# A nanobody against a Snodgrassella immunity protein

The target is a contact-dependent growth inhibition system immunity protein from Snodgrassella.

Target sequence: MLKIFKALASKDKEPKTKRCNLYILPDNSFIIQGFFYENYSPGFVHSHVRARISEELIPVLLGELVLTITNTTKFIDLKEWAKDHDSYSKAFLSFAGYKNFRRLEKETACVIIKLANNVITITPTEYDRKDGGFSHLVDKEVMCSPDAESIYEHLIPLLKRSNYEHLAS

Starting nanobody, numbered sequentially along the chain: QVQLVESGGGLVQPGGSLRLSCAASGRTFSKRDMNWVRQPPGKGLEWVSGINPKGDRTTYADSVEGRFTIIRDNDKKMVYLQMTSLKTEDTAVYYCARTTGDGHFRPYEGQGTQVTVSS

The two are predicted to dock like this:
């Protein structure tokens, strides 16, 4: 009750753009990672909301988990984040089983899911071997309805590790 | 690996001005959010300012808003921090840092540049 009244008294209490990442791990499990948002830079940063899903549950749960976790996006408290920003990244790395992002980036694939204006945008990434880190493949992004079935259908072509050049044998 | 080289630091009096530069390497520079962060003496790393890939959206920590301006030049792979009305509290080592496409922050890719504000 009290939180609802405070939200109504303030404009833009929730971000207009919401996000999660989907990571594809070496054991074919998946991590869905939620976000905090800032209207400008740094933009989206990892939140505490995340889930790991085994391969056999992907057809049943992936779309719903992606939609649910994307909708947990909320504005960052930038002052608190700036004071302790490193801890947010380290918690994600520990959950994923990696000591650092360089190793994670070499061994996983990442897909970006955003929700804005009642439209889901799904953007695959590529790993840059020379610079390090993931880059958005904007020319390959697709849009779909914000429902679990539509999200899953559009993710299917992106779920295999062999589709990513840095992971292909 | 990306290399970042910060420069332009020095000793300046309170109320003075200084312009920091960050020379970046790498083919993905124009795709990244870029940030300035600082480490005051004996303290942890504090975020100062950020700028989006296009350079048309900027964000500032409350302590520097209105005094500092972040600018980027994608053709020259440069990021700048124009600092004015400097205070003793601005004394720190300043670093530039990128955010990767999956949304994590990459500090300490450069050695930083010292800014000292003292009479």
């Amino acid at each position: 009750m009290l939180k609802i009244f405070k939200a109504l008294a303030s404009k833009d209490k929730e971000p207009k753009t919401k996000r999660c990442n989907l990571y594809i791990l070496p054991d074919n499990s998946f991590i869905i990672q939620g976000f905090f948002y800032e209207n400008y830079s740094p933009g989206f940063v990892h939140s505490h909301v995340r889930a790991r899903i085994s391969e056999e549950l992907i057809p049943v749960l992936l779309g719903e988990l992606v939609l649910t976790i994307t909708n947990t996006t909320k504005f960052i408290d930038l002052k608190e984040w700036a004071k302790d920003h490193d801890s947010y990244s380290k918690a994600f790395l520990s959950f994923a089983g990696y000591k650092n992002f360089r190793r994670l980036e070499k061994e996983t694939a990442c897909v970006i899911i955003k929700l804005a204006n009642n439209v889901i945008t799904i953007t695959p990434t590529e790993y840059d071997r020379k610079d390090g880190g993931f880059s958005h493949l904007v020319d390959k992004e697709v849009m779909c309805s914000p429902d679990a079935e539509s999200i899953y259908e559009h993710l299917i072509p992106l779920l295999k590790r062999s589709n990513y050049e840095h992971l292909a044998s | 690996q990306v290399q970042l080289v910060e420069s332009g630091g020095g000793l300046v009096q309170p109320g003075g001005s200084l312009r920091l530069s960050c020379a970046a390497s790498g083919r993905t520079f124009s795709k990244r959010d870029m940030n300035w962060v600082r480490q005051p003496p004996g303290k942890g790393l504090e975020w100062v300012s950020g700028i989006n890939p296009k350079g048309d959206r900027t964000t500032y920590a409350d302590s520097v808003e209105g005094r500092f301006t972040i600018i980027r030049d994608n053709d020259k792979k440069m990021v700048y921090l124009q600092m004015t009305s400097l205070k003793t509290e601005d004394t720190a080592v300043y670093y530039c840092a990128r955010t990767t496409g999956d949304g994590h922050f990459r500090p300490y890719e450069g050695q930083g540049t010292q800014v000292t504000v003292s009479s």

Every structure and outcome here reflects how a prediction model sees the interface, and none comes from a laboratory measurement.

## The target's loops around Y40 and D131

The nanobody mutant T59R is predicted to bind about as tightly as its parent, the starting design. Threonine forms a hydrogen bond with the backbone of target S41, whereas arginine lies against target Y40. The exchange appears to be even, and T59 stays.

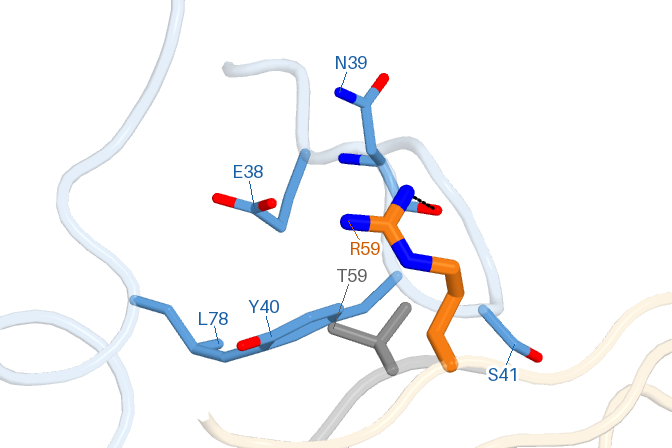
T59R near target N39, Y40 and S41, with the old side chain in gray, the new one in orange and target residues in blue. The close-ups each come from a single predicted structure, whose polar contacts are dashed; the text counts only contacts that most of the models share.

With G26R and T28S together, predicted binding is far weaker. In the parent, G26 grazes target D131, while T28 rests against that aspartate and hydrogen-bonds to it through both backbone and side chain. Serine keeps the hydroxyl but lacks threonine's methyl, and arginine adds considerable bulk. The mutant cannot be placed reliably on the target, so the cause remains open.

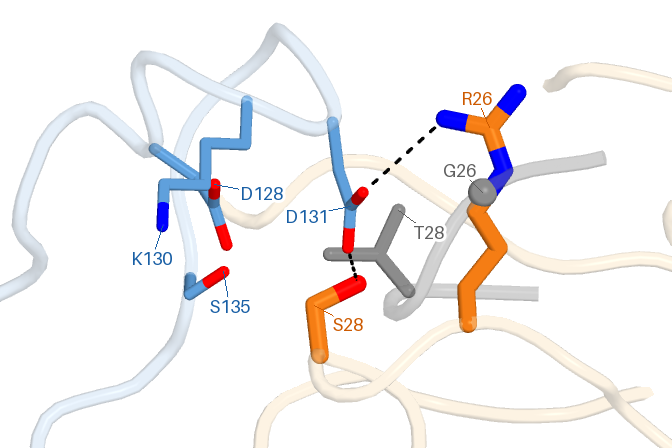
T28S and G26R beside target D128, K130, D131 and S135.

Pairing T28R with F105M leaves predicted binding essentially unchanged. R28 keeps the backbone bond to target D131 and trades threonine's other contacts for salt bridges to target E126 and D128 and a hydrogen bond to S135. M105 leans on target H85 as phenylalanine does, while nanobody W47 loses touch with target W81. Gains and losses may cancel, and the pair is not adopted.

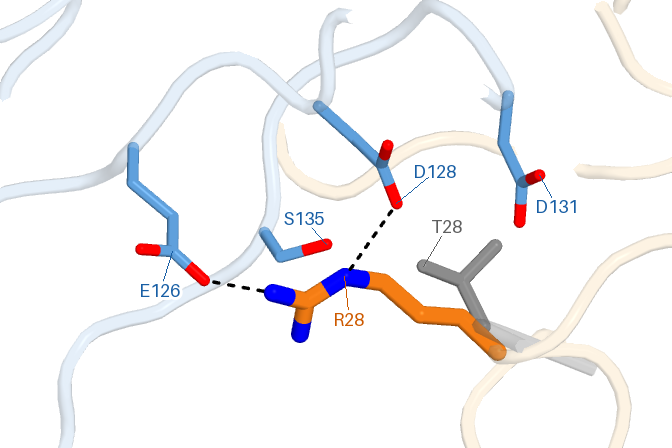
T28R with target E126, D128, D131 and S135.

## Around target P42 and the W81 helix

The double mutant D33T and K54D is predicted to bind more tightly, and becomes the parent. D33 sits against target S41, whereas T33 only brushes target P42. Nanobody position 54 has no lasting contact in either form, and H104 loses its hydrogen bond to target E105. These contacts do not explain the gain. Removing a carboxylate from the interface could lower the cost of shedding water, but neither mutation can be credited alone.

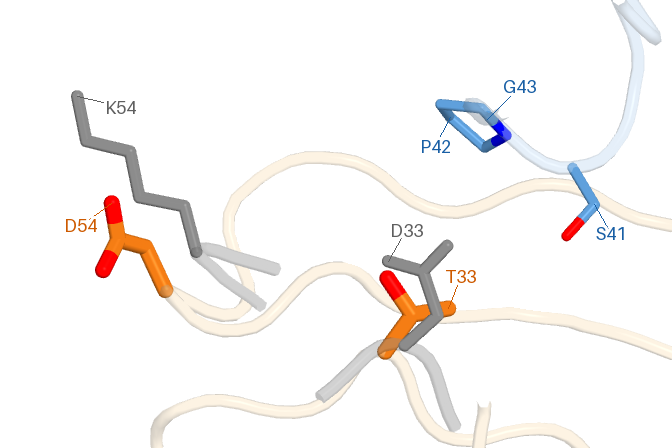
D33T and K54D, shown with target S41, P42 and G43.

Added alone to this parent, F105M tightens predicted binding and is carried forward. Where phenylalanine meets target H85, methionine reaches both H85 and W81. Nanobody W47 also gains a main-chain hydrogen bond with target A82, although T59 parts from target Y40. A flexible thioether may settle against this helix more easily than a rigid ring.

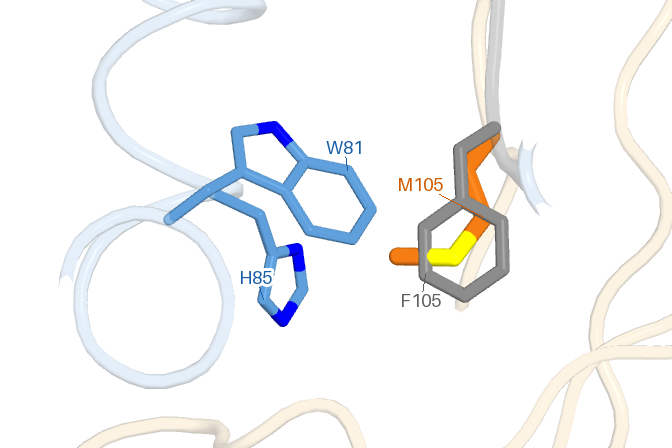
F105M next to target W81 and H85.

## The acidic patch at target D128 and D131

The mutant carrying T28E and G50N is predicted to bind far more weakly. Glutamate gives up threonine's bonds to target D131 and brings a negative charge close to target D128, and nanobody R32 loses its bonds to target F134 and S135. N50 makes only glancing contact with target S41 and L78. Charge repulsion is a plausible cause, though G50N may share the responsibility.

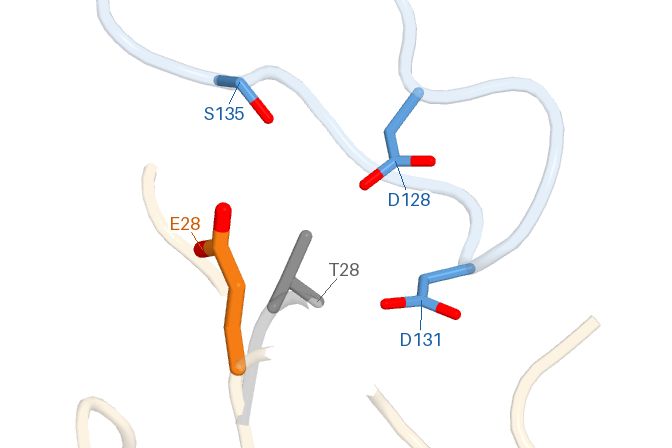
T28E among target D128, D131 and S135.

G26R on its own makes predicted binding much weaker. Arginine presses against target D131, which glycine only skims, but forms no salt bridge. Meanwhile nanobody Q1 and V2 lose their main-chain bonds to target K130 and D131, and T28 no longer touches target D128. The larger residue seems to displace the nanobody's N-terminus, despite a charge that looks complementary.

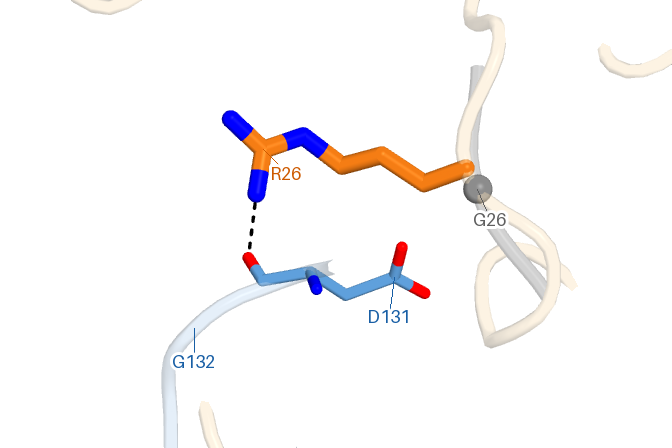
G26R alongside target D131 and G132.

## The W81 helix and the target's strands

Reverting two positions, with D54K and M105F, gives a mutant predicted to bind far more weakly. Nanobody residue 54 still has no stable partner, and phenylalanine here touches target W81 and H85 just as methionine does, so reaching W81 cannot alone account for methionine's advantage. The contacts leave the loss unexplained. Because it exceeds the earlier gain from F105M, D54 may also contribute, perhaps through longer-range electrostatics.

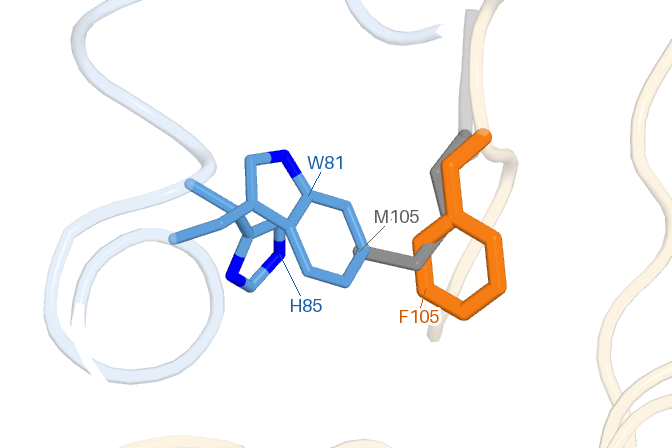
M105F next to target W81 and H85.

R32Y is predicted to bind more weakly than the parent. Arginine hydrogen-bonds to target S135 and the backbone of F134, and tyrosine keeps only the bond to S135. Nanobody V2 also slips off target D131, while R57 gains a bond to the backbone of target N39. With its several donors, a guanidinium group probably serves this strand better than a single hydroxyl.

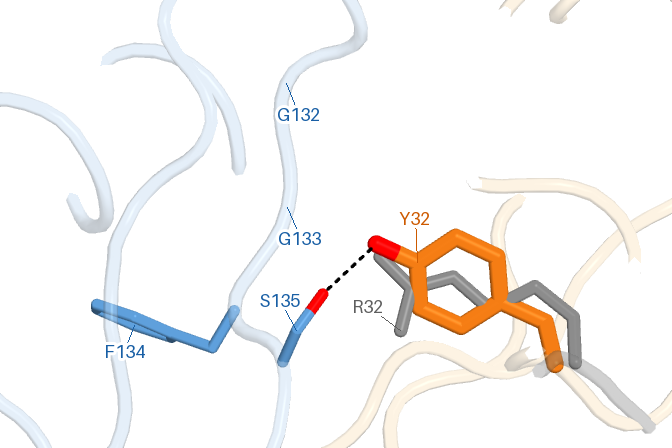
R32Y by target G132, G133, F134 and S135.

Combining G50L with D102W weakens predicted binding greatly. In the parent, D102 bonds through its backbone to target N21 and H46 and through its side chain to Y23, and it nestles against target Y23 and F134. Nanobody G50 lies just within reach of target S41. Either enlargement could crowd the interface, but the mutant has no dependable modelled position in which to check this.

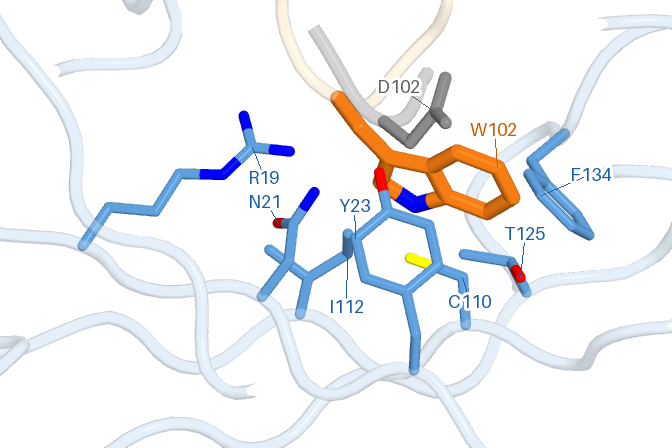
D102W, laid onto the parent's pose, among target R19, N21, Y23 and F134.

## Charged contacts and the flanking loops

For R27Y with R106K, the prediction is much weaker binding. The parent's R27 forms a salt bridge with target D128, and its R106 pairs with target E105 while lying along F101. Tyrosine removes the first positive charge, and lysine keeps the second but alters its reach and bonding geometry. The mutant's placement is uncertain, so disruption of either salt bridge is only an inference.

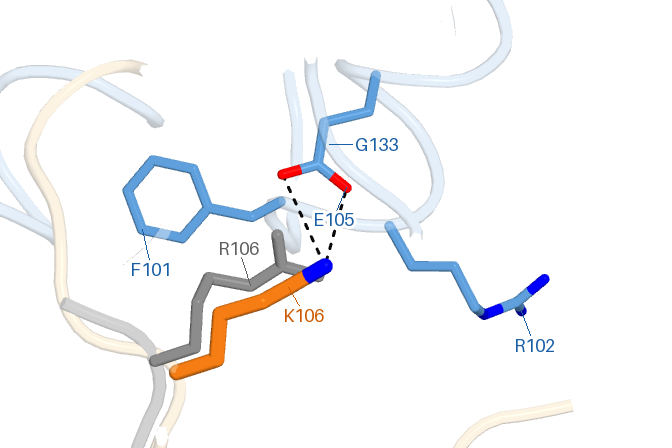
R106K near target F101, R102 and E105.

The G26H and R57H mutant is predicted to bind more weakly. H57 preserves arginine's contact with target Y40. H26 moves against target D131, while nanobody V2 loses its main-chain bond to that residue and T28 loses its close fit against target D128 and D131. The resemblance to G26R points toward position 26, without clearing R57H.

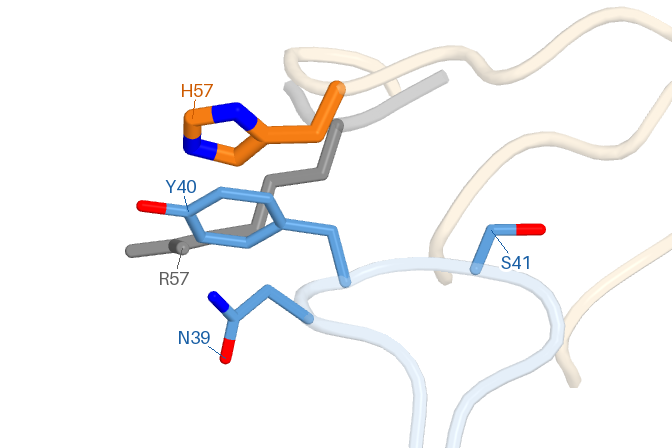
R57H beside target N39, Y40 and S41.

When G26R is joined by T33L, predicted binding is far weaker. R26 again lies on target D131, and nanobody Q1 and V2 again lose their main-chain bonds to that loop. Leucine, like the threonine it replaces, makes only faint contact around target S41. G26R alone produces a loss of this order, so little can be concluded about T33L.

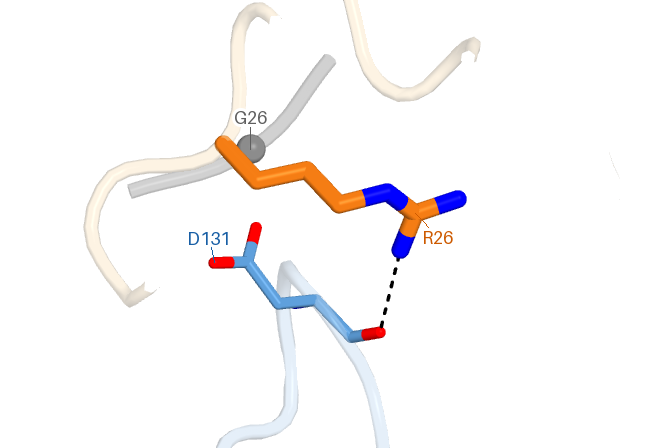
G26R with target D131.

## The surface around target Y23 and the outer loops

Together, D102S and R106F give weaker predicted binding. Serine removes a negative charge near target E105, but loses the bonds to target Y23 and H46 while gaining a backbone bond to R19. Phenylalanine spreads over target F101, R102 and E105 without arginine's salt bridge. Nanobody E109 gains a salt bridge to target R102, but H104 draws away from target H46 and F92, and L45 from target H85. The lost interactions apparently outweigh the new ones and the relief of repulsion.

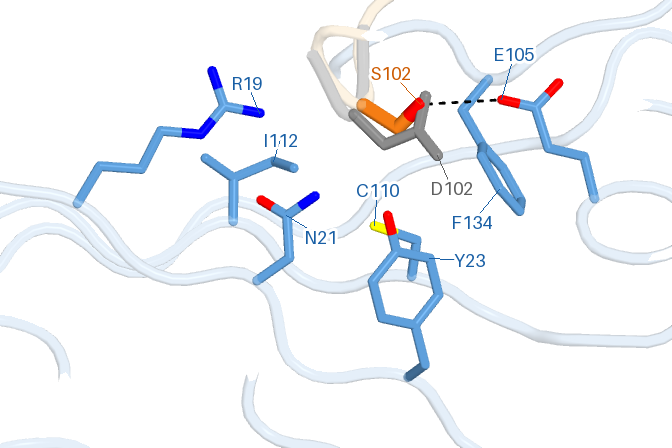
D102S among target R19, N21, Y23, E105 and F134.

A mutant with T28P and R57S is predicted to bind much more weakly. Proline has neither the backbone NH nor the hydroxyl that threonine can offer target D131, and serine is probably too short to replace arginine against target Y40. Both explanations rest on the parent's structure, since no trustworthy arrangement emerges for the mutant.

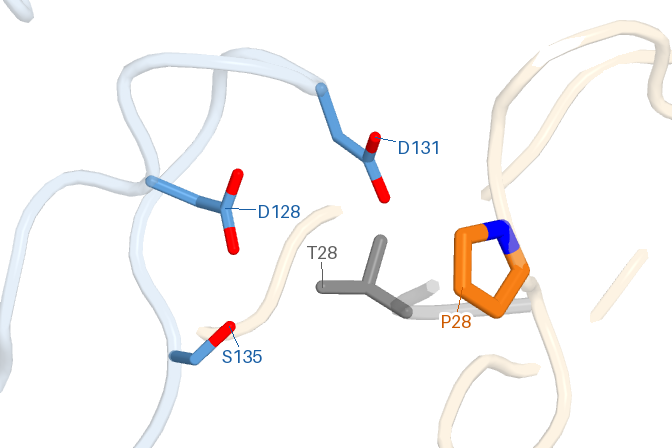
T28P, superimposed on the parent's pose, near target D128, D131 and S135.

With T28L and H104I, the nanobody is predicted to bind more weakly. Leucine retains the backbone bond to target D131 but cannot make the side-chain one. Isoleucine keeps histidine's contacts with target H46, F92 and F101 but loses its hydrogen bond to target S89. Among other shifts, nanobody D102 exchanges a backbone bond to target H46 for one to R19. Each mutation removes a polar contact, and either could account for the decline.

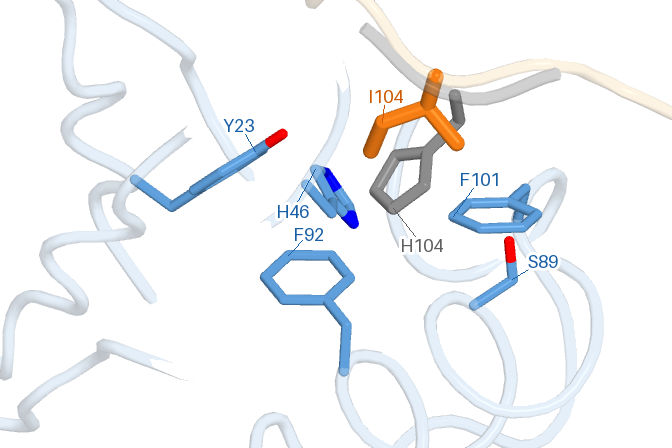
H104I surrounded by target Y23, H46, S89, F92 and F101.

## The interface as a whole

The best design carries D33T, K54D and F105M. It is predicted to bind far more tightly than the starting nanobody, with moderate confidence in the modelled interface.

Final sequence: QVQLVESGGGLVQPGGSLRLSCAASGRTFSKRTMNWVRQPPGKGLEWVSGINPDGDRTTYADSVEGRFTIIRDNDKKMVYLQMTSLKTEDTAVYYCARTTGDGHMRPYEGQGTQVTVSS

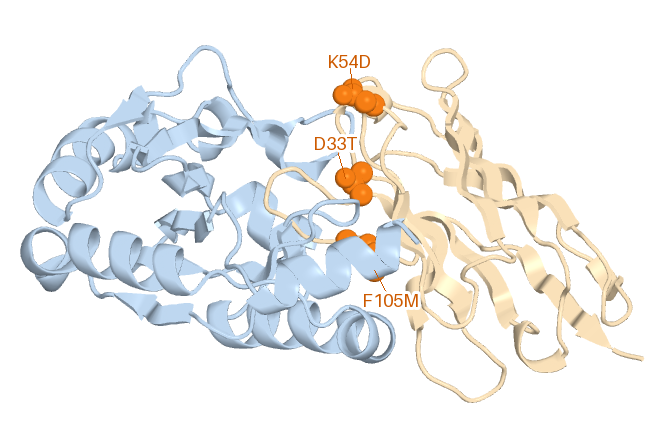
The final complex, with the target in pale blue, the nanobody in pale orange and the side chains that differ from the start as orange spheres.

Along the target's stretch from D128 to S135, the predictions favor a close, polar fit. On the nanobody, this means glycine at 26, apparently leaving room for Q1 and V2, a small hydrogen-bonding threonine at 28, and arginines at 27 and 32. Arginine at 28 appears tolerable, though it is seen only alongside another mutation.

In the nanobody's long binding loop, the favored design uses the backbones of G101 and D102 to engage the target's strands. Its aspartate at 102 bonds to target Y23, its histidine at 104 to target S89, and its arginine at 106 to target E105. The target helix bearing W81 and H85 takes nonpolar partners in nanobody L45, W47 and M105. Threonine at 33 and aspartate at 54 are favored as a pair, for reasons the contacts do not reveal.

The predictions argue most directly against bulk at nanobody position 26 and tyrosine at 32. Less certainly, because the evidence comes from double mutants, they discourage an acid or proline at 28, larger residues at 50, and replacements that sacrifice the polar contacts at 27, 28, 102, 104 and 106.